# Nanobody swaps against a PKS-NRPS carrier domain

The target was the carrier domain of hybrid PKS-NRPS synthetase 1 from Dothistroma septosporum.

Target sequence: SADQLVEAEVLRIWREVLGEEAHLDSESDFFSVGGDSLLVIKLQAGIKALMGLSISLAELYETSTLREMAEKMASVR

Starting nanobody, numbered sequentially: QLQLVESGGGLVQAGGSMRLSCAASRNDILDGKGWHRQAPGKQRELVAKISETSTHQADSVKGRFTISRDNTKNTVYLQMNSLKVEDTAVYYCAAFDVVDLEIYWGQGTQVTVSS

Structure prediction before any mutation:
């Protein structure tokens, strides 16, 4: 589905930012799995560079699970 | 600096209930308030979080756990019902501080569910 395609895009960015570690799925939370304030800035930049979307840091903290973040990206595309 | 203090953990039998509290040292509303947990040998995972407008619970706890807040006490609660042995973990409170753009973690409180 379109939502699954967006989630795959976001997951790819998460892996670039977080490194190739823990199993990540739709319920993974960016901060639970090792994200921090520096990494969220890299995530914001990655989303802009790879998806063409501008999103605030506050919004990234609010949509911190993979599913929520992908839904947010799909809604603003 | 923002300090988060968890309380309410302990030992409980399966099927029982427990309420965790997380008090913040500052008297304001923070985005990204929530509860995470980590069982021995497992990755830390989100349990529940609350914002100005919505709540979110992990699928594994939906229908059993409820997150709420009392802004007059600057406190977030996790009501845990129908507890299972697999809920055994250290539970951490987390909050995003909009002033310094940092996420803060509590020290954790142990919840042990016995069969």
């Amino acid at each position: 589905s379109a939502d699954q395609l967006v989630e795959a895009e976001v997951l790819r960015i998460w892996r670039e930012v977080l490194g190739e570690e823990a199993h990540l799925d739709s319920e993974s939370d960016f901060f639970s799995v090792g994200g921090d304030s520096l990494l969220v800035i890299k995530l914001q930049a990655g989303i802009k560079a790879l998806m063409g979307l501008s999103i605030s840091l506050a919004e990234l903290y609010e949509t911190s699970t993979l599913r929520e973040m992908a839904e947010k990206m799909a809604s603003v595309r | 600096q923002l300090q988060l203090v968890e309380s309410g953990g302990g030992l409980v039998q399966a099927g029982g209930s427990m309420r965790l509290s997380c008090a913040a040292s500052r008297n304001d509303i923070l985005d990204g308030k929530g509860w995470h947990r980590q069982a021995p040998g497992k990755q830390r995972e989100l349990v529940a979080k609350i914002s100005e407008t919505s709540t979110h619970q992990a699928d594994s706890v939906k229908g059993r756990f409820t997150i709420s807040r009392d802004n007059t006490k600057n406190t977030v609660y996790l009501q845990m019902n129908s507890l299972k042995v697999e809920d055994t973990a250290v539970y951490y409170c987390a909050a995003f501080d909009v002033v310094d753009l940092e996420i803060y973690w509590g020290q954790g409180t142990q919840v042990t569910v016995s069969s």

All structures and outcomes here were computed predictions, not measurements.

## CDR1, CDR3 and parts of CDR2

The first variant swapped binder Asp31 to Tyr, Ala58 to Ile and Leu101 to His. Asp31 sat near the target's like-charged Glu62, Ala58 grazed target Glu27, and Leu101 rested on target Leu57. Predicted affinity was about unchanged, so the starting design remained the incumbent. The new side chains only brushed the target.

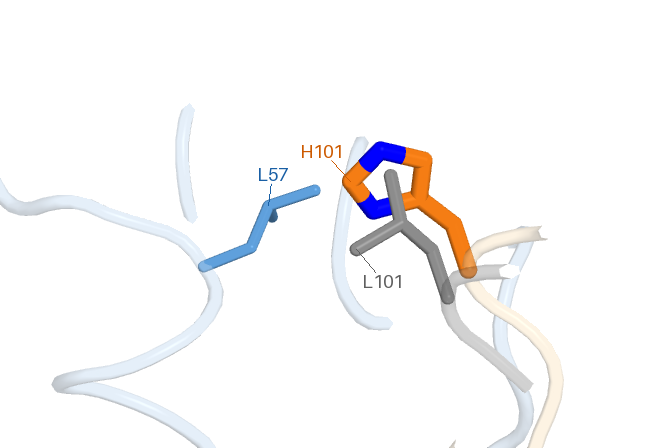
Leu101 to His beside target Leu57, with the old side chain gray, the new one orange and the target residue blue. Here and below, any dashes link polar atoms that lie close in one sampled model; the text goes by what most predictions agree on, which may be fewer bonds.

Next, Asp31, the neighbor of target Glu62, went to Glu alone. The variant ranked about the same and was not kept. Glu31 had no steady contact, suggesting that the original repulsion cost little.

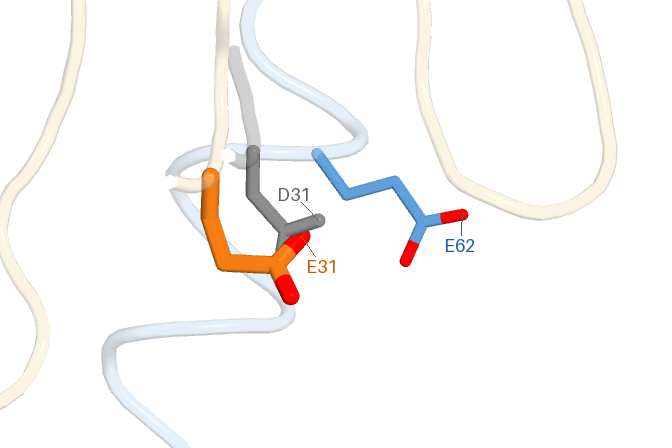
Asp31 to Glu, with target Glu62.

In CDR3, Phe96 went to Tyr, Leu101 to Met and Ile103 to Met. Phe96 had leaned on target Tyr61, Leu101 on target Leu57, and Ile103 on target Phe31 and Tyr61. This variant was predicted to bind better and became the incumbent.

The old packing survived, while Tyr96 added a hydrogen bond to target Glu62 and Met101 reached target Tyr61 with both packing and a backbone hydrogen bond. Elsewhere, binder Ser51 bonded to Glu62, binder His56 settled against target Thr65, and Asp31's repulsion disappeared. This variant alone could not apportion the credit.

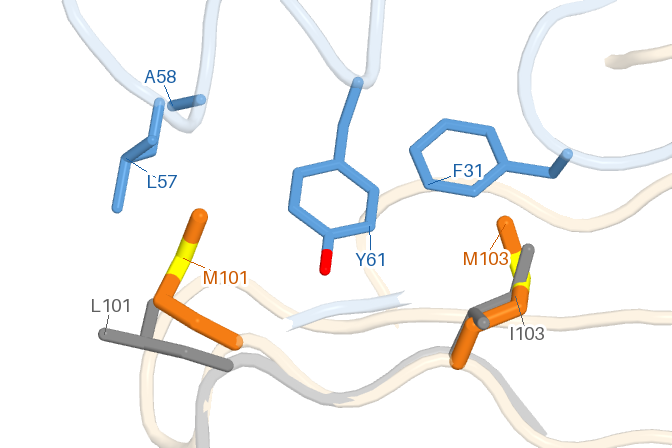
Leu101 to Met and Ile103 to Met, with target Phe31, Leu57, Ala58 and Tyr61.

Binder Thr55, which had no consistent target contact, was swapped to Ile. Predicted affinity increased, and the swap was carried forward. Ile55 made no steady contact either, although binder Met101 now also packed against target Ala58. The effect may have been indirect.

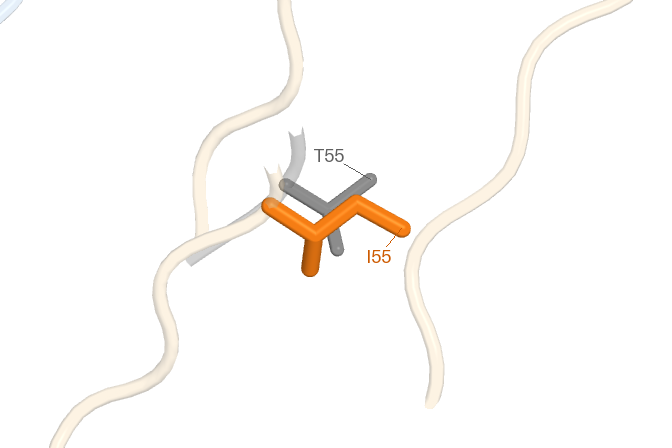
Thr55 to Ile, with no target residue close enough to draw.

Another variant combined His56 to Tyr, Val98 to Pro and Met101 to Leu. His56 lay against target Thr65 and Glu68, hydrogen-bonding to the latter; Val98 grazed target Ala58; and Met101 covered target Leu57, Ala58 and Tyr61. It ranked far worse than the incumbent. Tyr56 kept only Thr65, Pro98 lost touch, Leu101 made glancing contacts, and Asp31 approached Glu62 again. Any of these could have contributed.

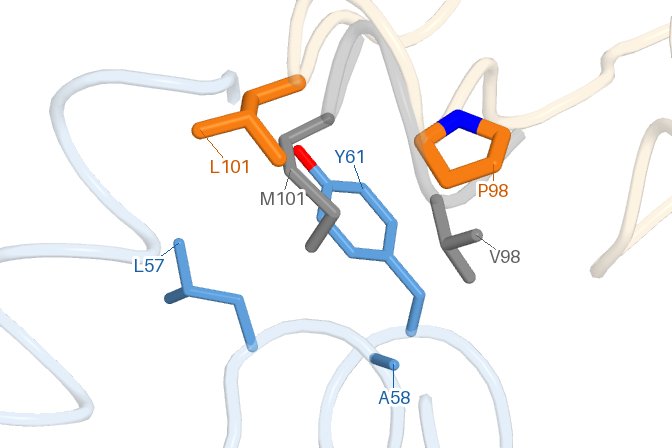
Met101 to Leu and Val98 to Pro, with target Leu57, Ala58 and Tyr61.

## CDR2 and the target's glutamates

Binder Ala58, in light contact with target Glu27, was swapped to Arg. The result was expected to be a stronger binder and took over as incumbent. Arg58 lay along Glu27 and formed a salt bridge, so its reach and positive charge probably explained the gain. Binder His36 also gained packing against target Ser32.

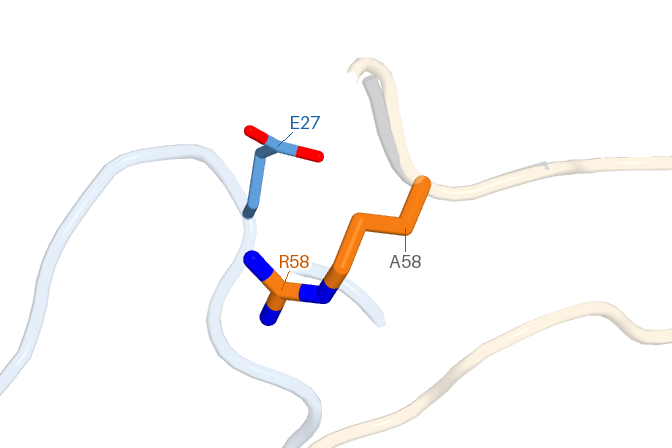
Binder Ala58 to Arg, with target Glu27.

His56 to Tyr was then combined with Arg58 to Ala and Met101 to Pro. His56 had touched target Thr65 and Glu68, Arg58 target Glu27, and Met101 the patch around target Tyr61. Predicted affinity decreased sharply. Tyr56 retained its packing, but the salt bridge vanished and Pro101 touched only Tyr61, without the backbone hydrogen bond. Binder Arg44 also lost its bonds to the target backbone. The losses suggested positions 58 and 101 as the likelier causes.

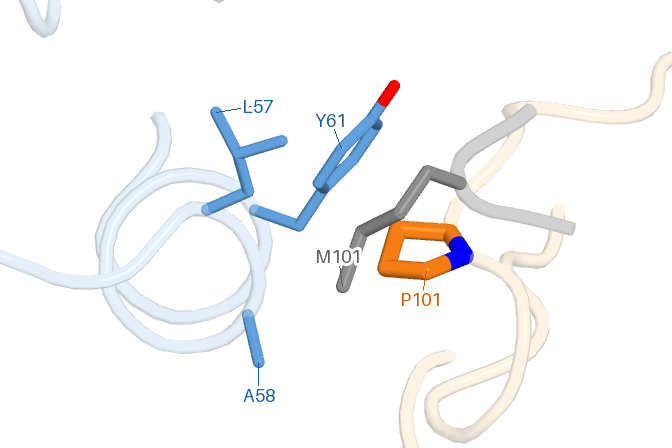
Met101 to Pro, with target Leu57, Ala58 and Tyr61.

Binder Ser54, hydrogen-bonded to target Glu62, went to Trp. This variant was far inferior by the score. Trp54 both bonded to Glu62 and packed against it, but binder Ser51 and Thr53 lost their own bonds to that glutamate. The bulky ring probably disrupted a cluster of small hydroxyl side chains around the carboxylate.

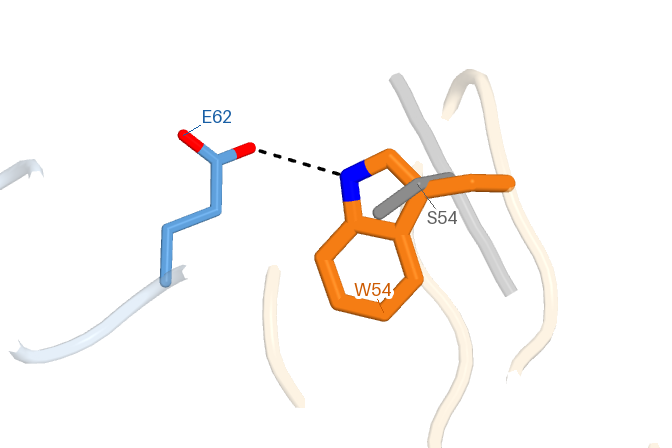
Ser54 to Trp, with target Glu62.

The next swaps were Ser51 to Phe, Arg58 to Tyr and Glu102 to Asn, replacing polar partners of target Glu62, Glu27 and Ser37, respectively. The variant was predicted to bind much worse. Phe51 traded its hydrogen bond for packing on target Ala58 and Glu62, Tyr58 turned to target Thr65 and Glu68, and Asn102 made only faint contact. The new interactions apparently could not repay the lost polar ones.

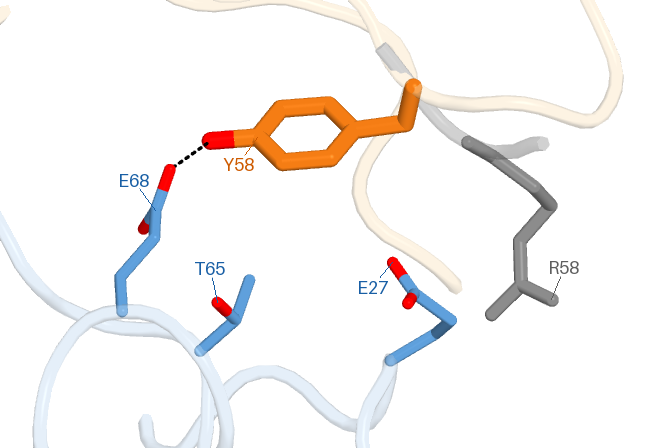
Arg58 to Tyr, with target Glu27, Thr65 and Glu68.

Binder Thr53, also hydrogen-bonded to target Glu62, was swapped to Asn. It ranked about level with the incumbent, which stayed. Asn53 scarcely reached Glu62, so this particular bond seemed dispensable.

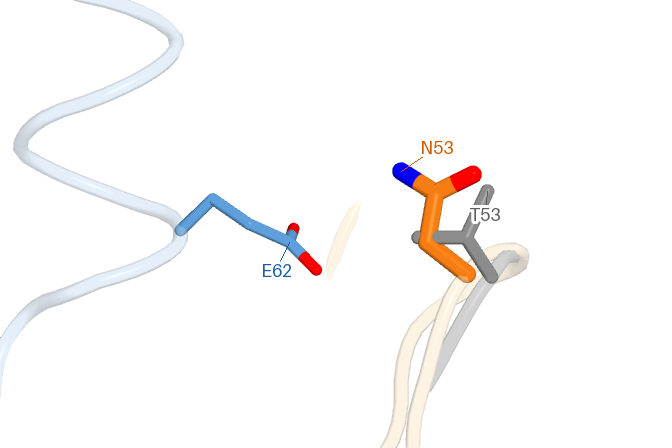
Thr53 to Asn, with target Glu62.

## Binder positions 96 and 58

Tyr96, which packed against target Tyr61 and bonded to target Glu62, was returned to Phe. Predicted affinity decreased. The ring still met Tyr61 and now target Ala58 too, but the hydrogen bond was gone, as was binder Val98's packing on that alanine. This isolated swap suggested that the hydroxyl was useful.

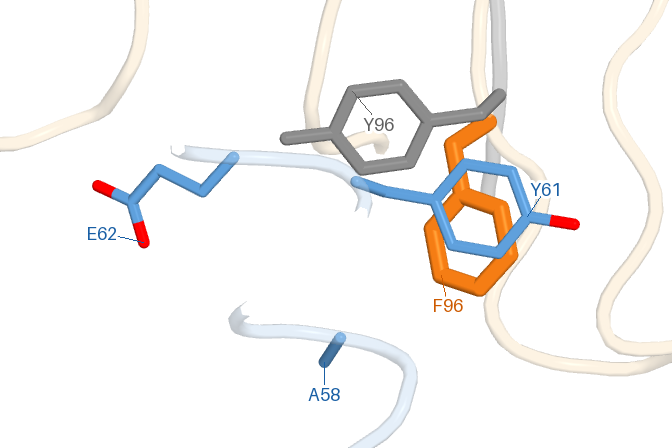
Tyr96 to Phe, with target Ala58, Tyr61 and Glu62.

Arg58, the salt-bridge partner of target Glu27, went to Glu. The variant was expected to be a much weaker binder, and it could not be placed reliably on the target. Repulsion was a plausible cause, since binder Asp59 already put a negative charge near Glu27.

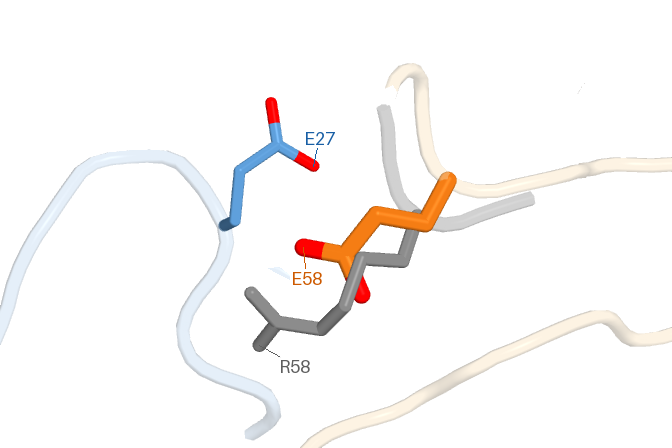
Arg58 to Glu, with target Glu27.

His56 to Thr, Arg58 to Tyr and Tyr96 to Asp came together. On the target, His56 had contacted Thr65 and Glu68, Arg58 had paired with Glu27, and Tyr96 had met Tyr61 and Glu62. The variant ranked far worse, with no dependable arrangement of the complex. Losing the salt bridge and putting an acid near Glu62 may both have hurt.

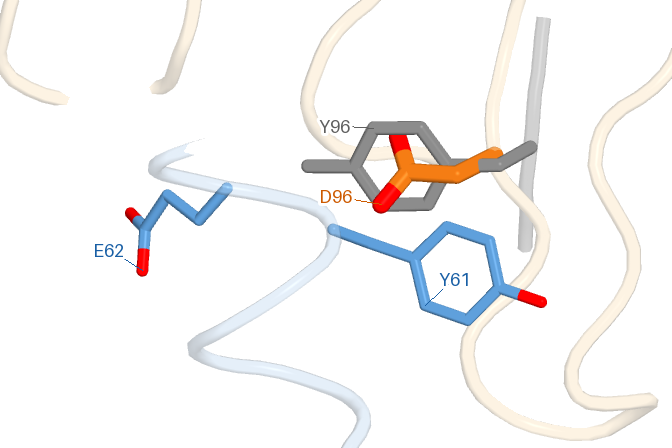
Tyr96 to Asp, with target Tyr61 and Glu62.

## The target surface from Glu62 to Glu68

Lys49 to Met was combined with Arg58 to Pro and Tyr96 to Phe. Lys49 had formed a salt bridge with target Glu68 and hydrogen bonds to target Ser64 and the Glu62 backbone; Arg58 engaged target Glu27, and Tyr96 target Tyr61 and Glu62. Predicted affinity fell steeply, and the binding geometry became uncertain. Removing positive charges from opposite an acidic surface was a likely contributor.

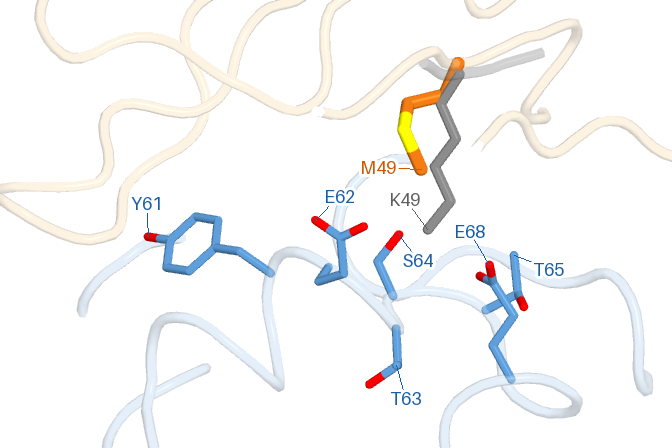
Lys49 to Met, overlaid on the earlier design's pose, with target Tyr61 through Thr65 and Glu68.

Thr53, with its hydrogen bond to target Glu62, was next swapped to Val. The variant was predicted to bind about equally well and was not adopted. Val53, similar in shape but lacking the hydroxyl, simply rested against Glu62, again suggesting that the bond was optional.

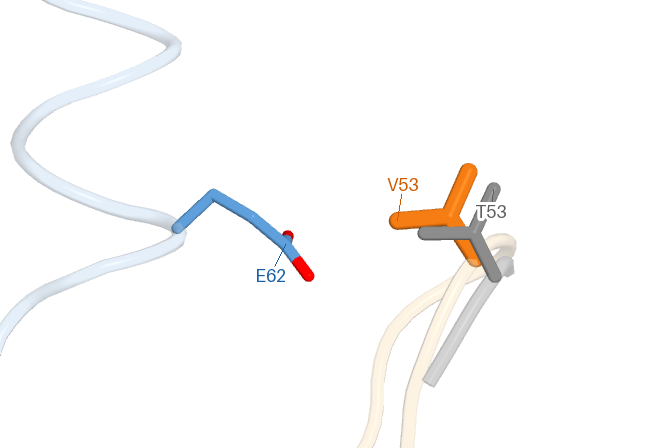
Thr53 to Val, with target Glu62.

Lys49, the partner of target Glu62, Ser64 and Glu68, went to Ser alone. This variant was far inferior by the score and yielded no trustworthy pose. Short, neutral serine presumably could replace neither lysine's reach nor its charge.

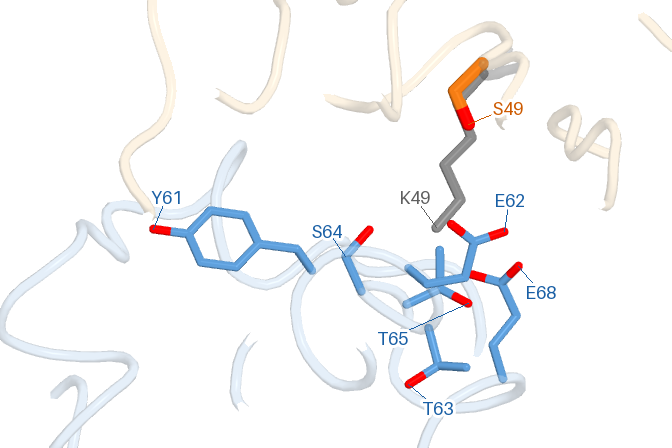
Lys49 to Ser, overlaid on the earlier design's pose, with target Tyr61 through Thr65 and Glu68.

## The whole interface

The best design carried Thr55 to Ile, Ala58 to Arg, Phe96 to Tyr, Leu101 to Met and Ile103 to Met. It was predicted to bind far better than the start, with a confidently modelled interface.

Final sequence: QLQLVESGGGLVQAGGSMRLSCAASRNDILDGKGWHRQAPGKQRELVAKISETSIHQRDSVKGRFTISRDNTKNTVYLQMNSLKVEDTAVYYCAAYDVVDMEMYWGQGTQVTVSS

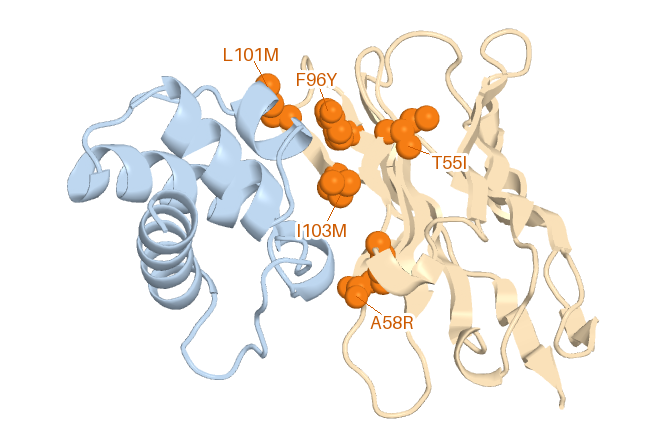
The final complex, with the target pale blue, the binder pale orange and the changed side chains as orange spheres.

The predictions favored long, positive side chains at binder positions 49 and 58, facing target Glu68 and Glu27. Around target Glu62 they favored Tyr96 and small hydrogen-bond donors at 54 and probably 51, while 53 tolerated Asn or Val. Ile was preferred to Thr at 55, for no clear reason in its own contacts.

Binder Met101 and Met103 supplied flexible, hydrophobic cover for target Phe31, Leu57, Ala58 and Tyr61, although neither was tested alone. Framework His36, Gln43, Arg44, Leu46 and Trp105 held the target stretch from Asp29 to Val33 and were never varied.

The predictions disfavored an acid at binder position 58, a short neutral residue at 49, a bulky ring at 54 and loss of the hydroxyl at 96.